User: The target is a HutD family protein from Gammaproteobacteria.

Target sequence: FNLMWKRELLQAELLHRPLVGSMFFFCEPGVAWALHLLAGQAQFGADSGLPALQAGDTAWLAAGERQRHALSGGGELLAIRVCAAGA

Starting nanobody, numbered sequentially along the chain: QVQLVESGGGLVQAGGSLRLSCAASGRNILIIIMGWFRQAPGKERESVAAIIWNLGETHYADSVKGRFTISRDNSKNTVYLQMNSLKPEDTAVYYCAALAVNIRYPPDENEYWGQGTQVTVSS

Folding the sequences together gives this model.
């Protein structure tokens, strides 16, 4: 499912899908992510500076300068993209 | 299921201050965004302020920038709206709203609203 919260200040979209191999999440000004691992194990690429995820963990990827975050592993992922309105 | 309970509304003179609180309750929830909206009589509901929960990033409507501050207490699942330098045009019902995800049953509906609290600013 994709979930959307569309408001004047912020918008959000949810992806619920299996994590198989690698996924990429792009942060930029006005774009942030929350990544929650429902099952399995995953780790970020070295450039992210983030600890590995175990089942039940949530990673928060801040908006900022353009950065790609690679998340690799296996399991079940909730990924929420949060955008400033107009982004 | 998430419940949002607002408090802190009331009557205040122009130039005064109020602090609104909104507590979120529910089992197996991941709060993503909480925010405040307001609706004056005869007007459409409008966004006032929002916070991206764990990151702490805040966003404000232009009409309240510099006067209102949104903040949160993660340990209490509570968001606050500090309203300073209040004006008569701030008179409205203020609603707390949240985007929250059930991590046990990820979800069809994730948007939650409080019942509203009246703020009245007299001249």
């Amino acid at each position: 499912f994709n979930l959307m919260w569309k408001r004047e200040l912020l918008q959000a979209e949810l992806l619920h899908r299996p994590l198989v191999g690698s996924m990429f999440f792009f942060c930029e000004p006005g774009v942030a992510w929350a990544l929650h691992l429902l099952a399995g194990q995953a780790q970020f690429g070295a450039d992210s500076g983030l600890p590995a995820l175990q089942a039940g963990d949530t990673a928060w990827l801040a908006a900022g300068e353009r950065q790609r975050h690679a998340l690799s592993g296996g399991g079940e992922l909730l990924a929420i993209r949060v955008c400033a309105a107009g982004a | 299921q998430v419940q949002l309970v607002e408090s802190g509304g009331g009557l205040v003179q122009a130039g005064g201050s109020l602090r609104l609180s909104c507590a979120a309750s529910g089992r197996n929830i991941l709060i993503i965004i909480m925010g405040w909206f307001r609706q004056a009589p005869g007007k459409e509901r409008e966004s006032v302020a929002a916070i991206i929960w764990n990151l702490g990033e805040t966003h404000y409507a232009d009409s309240v920038k510099g006067r209102f501050t949104i903040s949160r207490d993660n340990s209490k699942n509570t968001v606050y709206l500090q309203m300073n330098s209040l004006k008569p045009e701030d008179t409205a019902v203020y609603y707390c709203a949240a985007l929250a995800v059930n991590i046990r049953y990820p979800p069809d509906e994730n948007e939650y609203w409080g019942q509203g609290t009246q703020v009245t600013v007299s001249s």

However plausible they seem, all structures and binding effects here are computed, not measured.

The first candidate is I52F, in the binder's CDR2, where the isoleucine rests against target L10, W60 and V82. What happens?

Advisor: It is predicted to be very harmful. The complex can no longer be modelled with confidence, so there are no new contacts to interpret. The hydrophobic space among those target residues probably fits a branched aliphatic side chain but not a rigid ring.

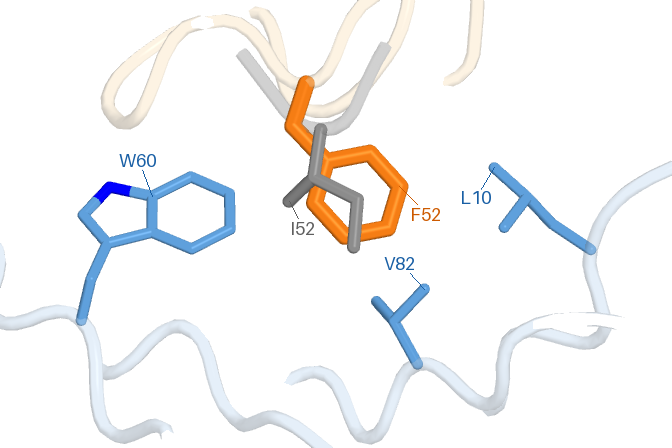
Close-up of I52F with target L10, W60 and V82, showing the old side chain in gray, the new one in orange and the target's residues in blue. Only one of the repeated predictions is pictured each time, with dashes for its possible hydrogen bonds; the discussion ignores those that don't recur across predictions.

User: What about E109L in CDR3? The glutamate has no consistent contact with the target.

Advisor: This candidate is predicted to bind more tightly and becomes the reference. The leucine lies along target A12, E13 and L14. Binder V101 also gains target I80, and binder P107 gains target H16 and L78, while binder P106 loses target L78 and binder E111 loses target W5. A nonpolar side chain likely anchors the loop on this strand, where glutamate might have been repelled by target E13.

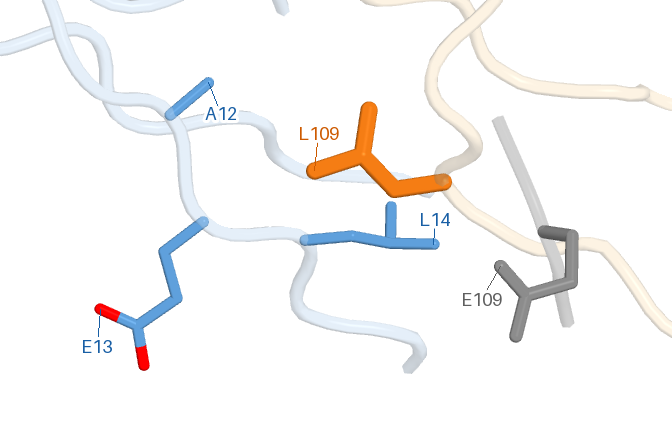
E109L beside target A12, E13 and L14, with the old binder laid onto the new pose.

User: With L109 in place, how does A50V fare? This CDR2 alanine touches target L10.

Advisor: The replacement is predicted to be harmless but no improvement, so the reference stays. Valine keeps target L10 and reaches W5 and L9 too. There seems to be room for a little more bulk, though the added contact brings no evident benefit.

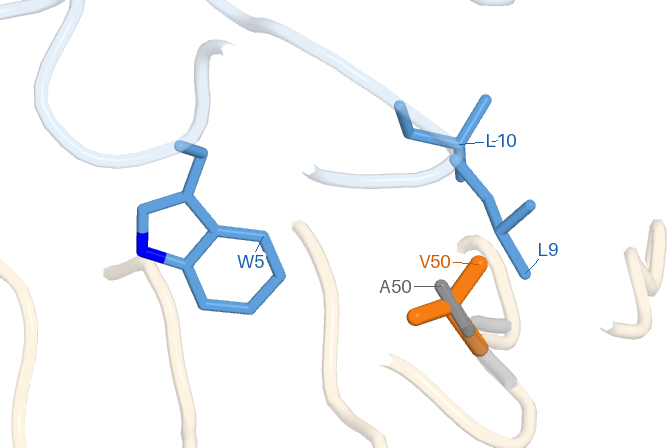
A50V with target W5, L9 and L10.

User: And D108S, where the CDR3 aspartate only grazes target L14?

Advisor: Affinity is expected to stay about the same, and the alteration is not kept. Serine brushes target L14 just as lightly, suggesting that the negative charge contributes little here.

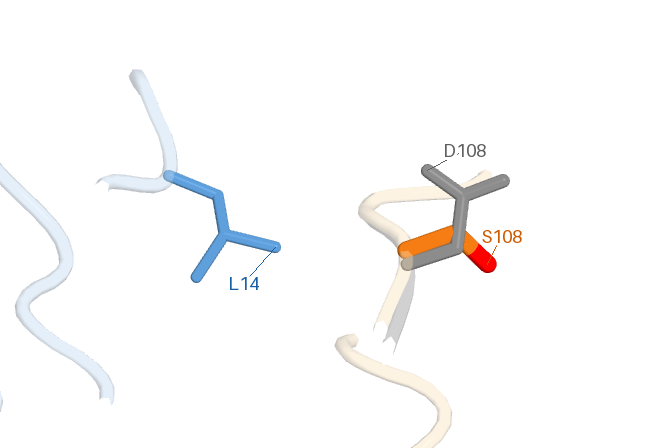
D108S near target L14.

User: Binder L99, in CDR3, sits against target W5 and A12. What does L99F do?

Advisor: It is predicted to bind far more weakly and is dropped. Phenylalanine meets target K6, L10 and A12, and the nanobody settles in a different position. Binder I33, A50 and I52 lose target V82, L10 and W60, respectively. New contacts form, including a hydrogen bond from binder S47 to target W5, but apparently do not compensate. The ring probably needs more room than the original arrangement allows.

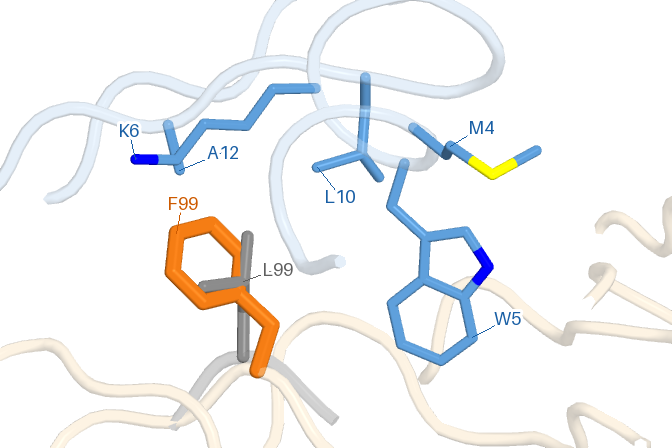
L99F among target W5, K6, L10 and A12.

User: How about N54L in CDR2, where asparagine leans on target W60?

Advisor: This is expected to reduce affinity sharply, so it is set aside. Leucine touches target A34 and V82 as well as W60, but the binder moves, and its I33, A50 and I52 lose the same partners as with L99F. A branched, greasy side chain may be drawn into the hydrophobic patch at the expense of the residues already there.

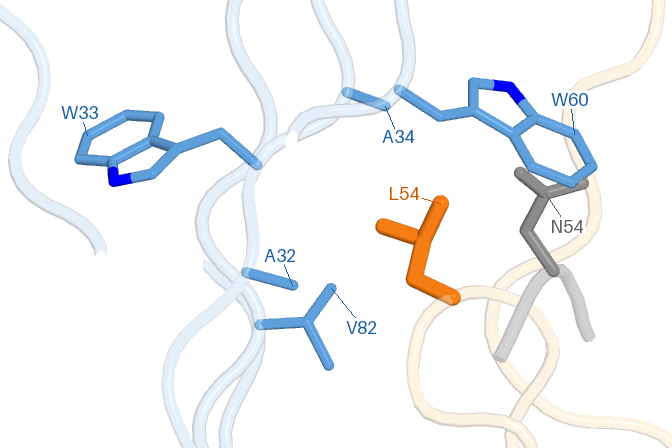
N54L with target A34, W60 and V82, the old binder superimposed on the new pose.

User: What if that asparagine beside target W60 becomes glutamate, N54E?

Advisor: N54E is predicted to be harmful, though less so than leucine, and the reference is unchanged. Glutamate still touches target W60, so contacts alone do not explain the loss. A negative charge may be poorly suited to the electron-rich tryptophan ring.

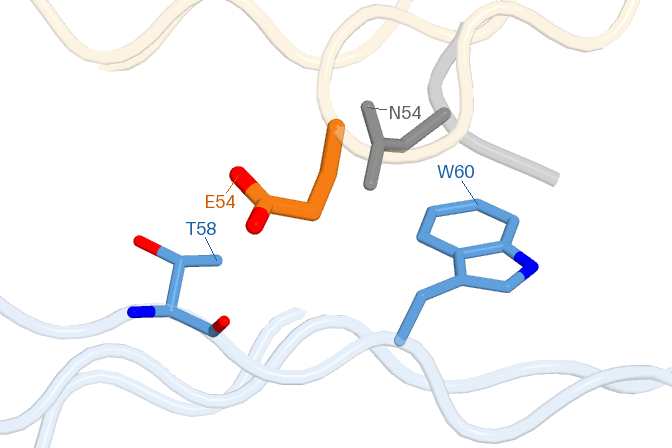
N54E next to target T58 and W60.

User: Back at binder D108, with its glancing contact to target L14, what does D108N give?

Advisor: It is predicted to be harmless, with no gain to carry forward. Asparagine also skims target L14. Together with serine, this suggests that the position accepts small polar residues, charged or not.

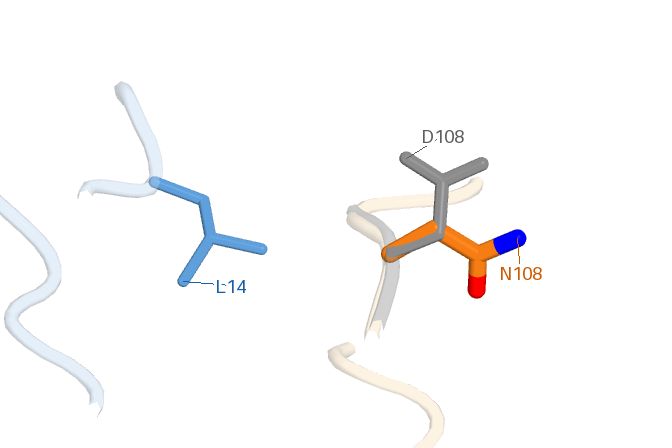
D108N near target L14.

User: The CDR3 tyrosine Y105 lies against target H16. How does Y105L do?

Advisor: The candidate is predicted to bind about as well as the reference, which stays. Leucine gives up target H16 and makes only faint contact with L38. The tyrosine's contact therefore seems dispensable, perhaps because binder P107 also covers that histidine.

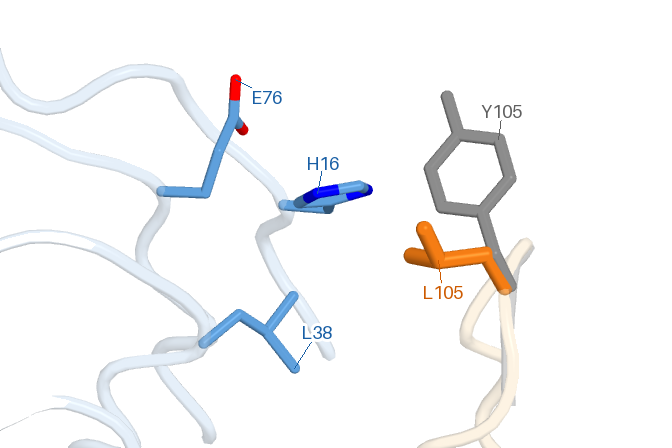
Y105L with target H16, L38 and E76.

User: What about L30E in CDR1? The leucine nestles against target H36 and T58.

Advisor: A large drop in affinity is predicted, and the leucine stays. Glutamate loses target H36 and hardly reaches T58. The site probably needs nonpolar surface, and a carboxylate would be costly to pull out of water there.

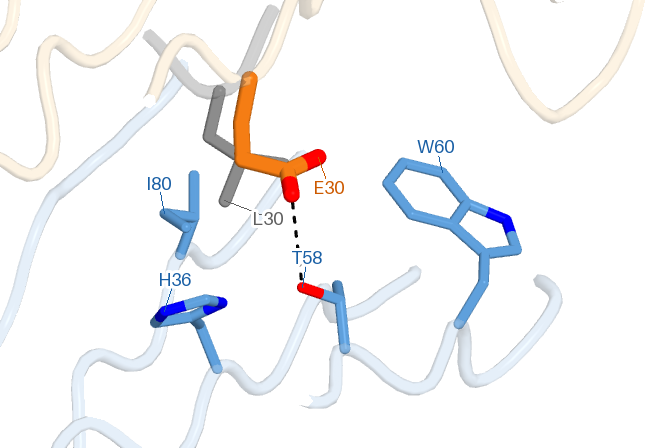
L30E with target H36, T58, W60 and I80.

User: Binder E57, in CDR2, just brushes target A63. What follows from E57R?

Advisor: It is predicted to be very harmful and is not retained. Arginine makes a marginal contact with target A84, and the binder is displaced, again parting its I33, A50 and I52 from target V82, L10 and W60. The glutamate's slight contact does not account for so large an effect. Its charge may help support the loop or the binding orientation.

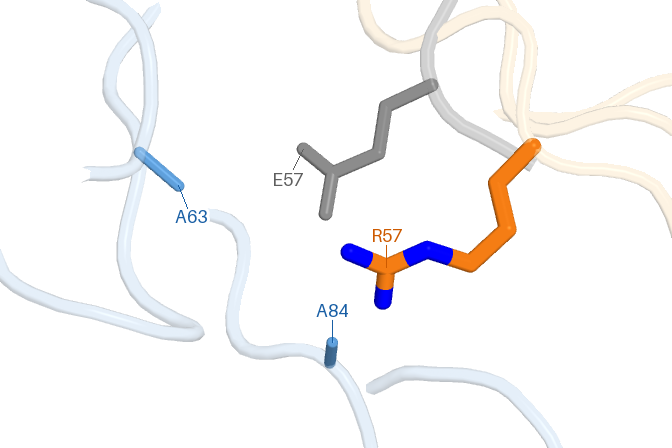
E57R near target A63 and A84.

User: And I103V in CDR3, where isoleucine touches target H36?

Advisor: This candidate is predicted to bind much more weakly, so I103 remains. Valine keeps target H36 and also touches L78, yet binder I33 and I52 both lose target V82, and binder A50 loses target L10. Those losses are hard to explain from one missing carbon, but the longer side chain may help seat the whole nanobody.

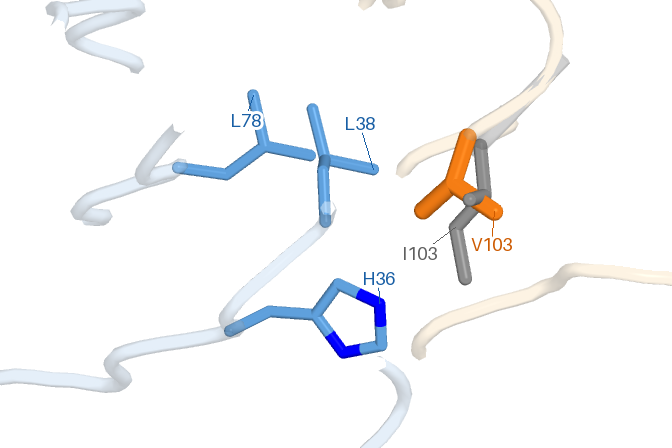
I103V with target H36, L38 and L78.

User: Returning to binder N54 and its contact with target W60, what does N54K do?

Advisor: It is expected to enhance affinity, and this candidate, carrying L109 and K54, is the new reference. Lysine lies against target W60 with no new partner. Its long chain and positive tip may suit the aromatic ring, possibly through a cation–π interaction. That would fit glutamate faring poorly, while leucine lacks the charge and appears to pull inward.

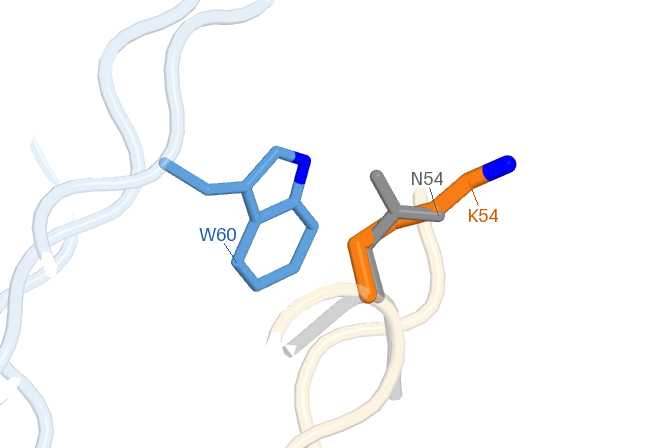
N54K beside target W60.

User: Next door in CDR2, binder W53 makes only slight contact with target W60. How does W53F compare?

Advisor: No real change in affinity is predicted, and the reference holds. Phenylalanine has no lasting target contact. Binder L30 trades target H36 for W60, and binder L55 loses target L61. The larger ring seems to add little directly to this interface.

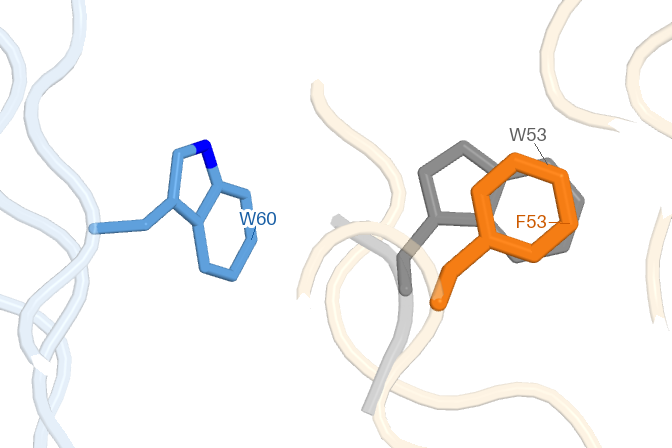
W53F near target W60.

User: What about I52Y, at the binder isoleucine that sits among target L10, W60 and V82?

Advisor: It is expected to reduce affinity greatly and is discarded. Tyrosine retains target L10 and V82 but loses W60. Binder A50 comes away from target L9 and L10, and binder H59 from target L9, although some contacts appear elsewhere, such as binder I32 with target W60. As with phenylalanine, an aromatic ring is probably too bulky for this spot.

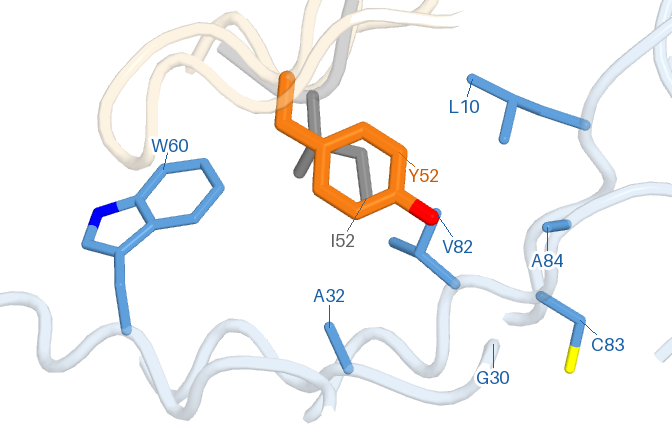
I52Y with target L10, W60, V82 and neighboring residues.

User: In CDR1, binder I33 contacts target L10 and V82. What is the effect of I33M?

Advisor: The replacement is predicted to be harmful, so isoleucine stays. Methionine keeps both partners and adds target W5, while binder F37 gains target M4 and binder L99 gains target W5. These additions do not explain the decline. A flexible chain may fill the space less snugly than a compact, branched one.

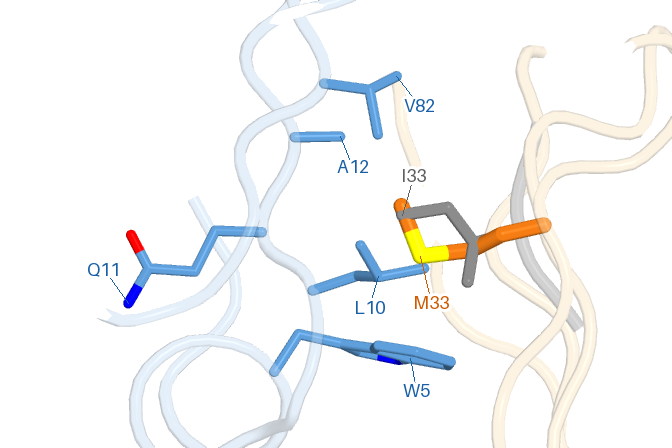
I33M with target W5, L10 and V82.

User: Its neighbor in the binder, I32, rests on target I80. What happens with I32F?

Advisor: Much weaker binding is predicted, and it is not adopted. The ring reaches target A34 and W60 as well as I80, and binder I103 exchanges target H36 for L38. Binder L30 loses target T58, and binder V101 loses target I80. The extra bulk likely crowds neighboring side chains out of place.

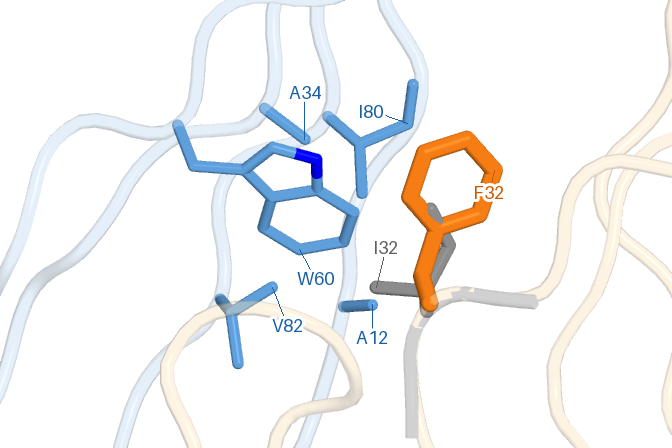
I32F with target A34, W60 and I80.

User: And E57M, replacing the binder glutamate that lightly touches target A63?

Advisor: It is predicted to be harmful, though milder than arginine, and the reference stands. Methionine makes the same faint contact with target A63, so the contacts offer no explanation. Removing the negative charge costs something and reversing it costs more, which hints at an electrostatic role.

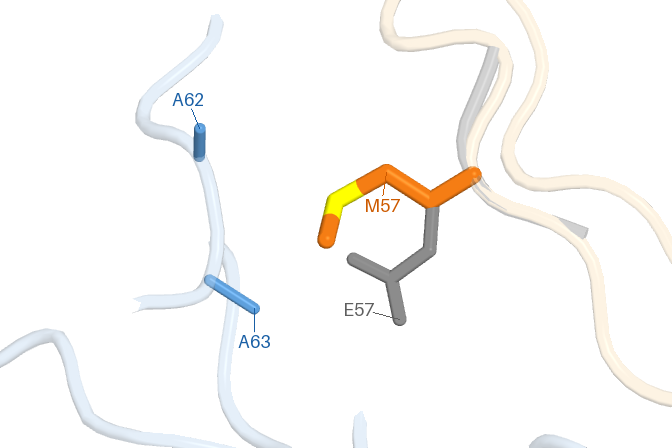
E57M near target A62 and A63.

User: Which design is best overall, and what does this target want from a binder?

Advisor: The best design combines E109L and N54K. It is predicted to bind far more tightly than the starting nanobody, and its interface is modelled with confidence.

Its sequence is: QVQLVESGGGLVQAGGSLRLSCAASGRNILIIIMGWFRQAPGKERESVAAIIWKLGETHYADSVKGRFTISRDNSKNTVYLQMNSLKPEDTAVYYCAALAVNIRYPPDLNEYWGQGTQVTVSS

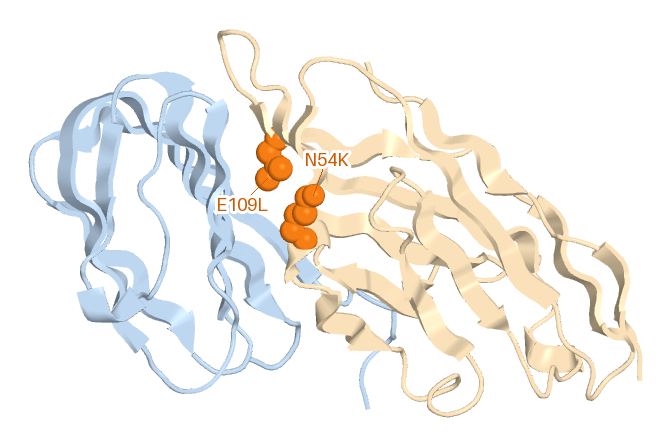
The whole final complex, with the target in pale blue, the binder in pale orange and the side chains that differ from the start as orange spheres.

The predictions favor closely fitted aliphatic side chains across the target's largely hydrophobic strands. In the binder, that means I33 and I52 against target L10 and V82, I32 on target I80, L30 and I103 at target H36, and L99 at target A12. Leucine at binder 109 extends this coverage along target A12 to L14. Binder L55, H59, V101 and P107 also contribute contacts, but their preferences are untested.

Beside target W60, the predictions favor lysine at binder 54, and they favor keeping glutamate at binder 57 despite its minimal contact. Binder positions 50, 53, 105 and 108 tolerate the replacements tried, without gain.

They argue against aromatic rings at binder 32, 52 and 99, glutamate at 30 or 54, leucine at 54, methionine at 33, valine at 103, and arginine or methionine at 57. A side chain that reaches more of this target is often predicted to bind more weakly when it unseats its neighbors.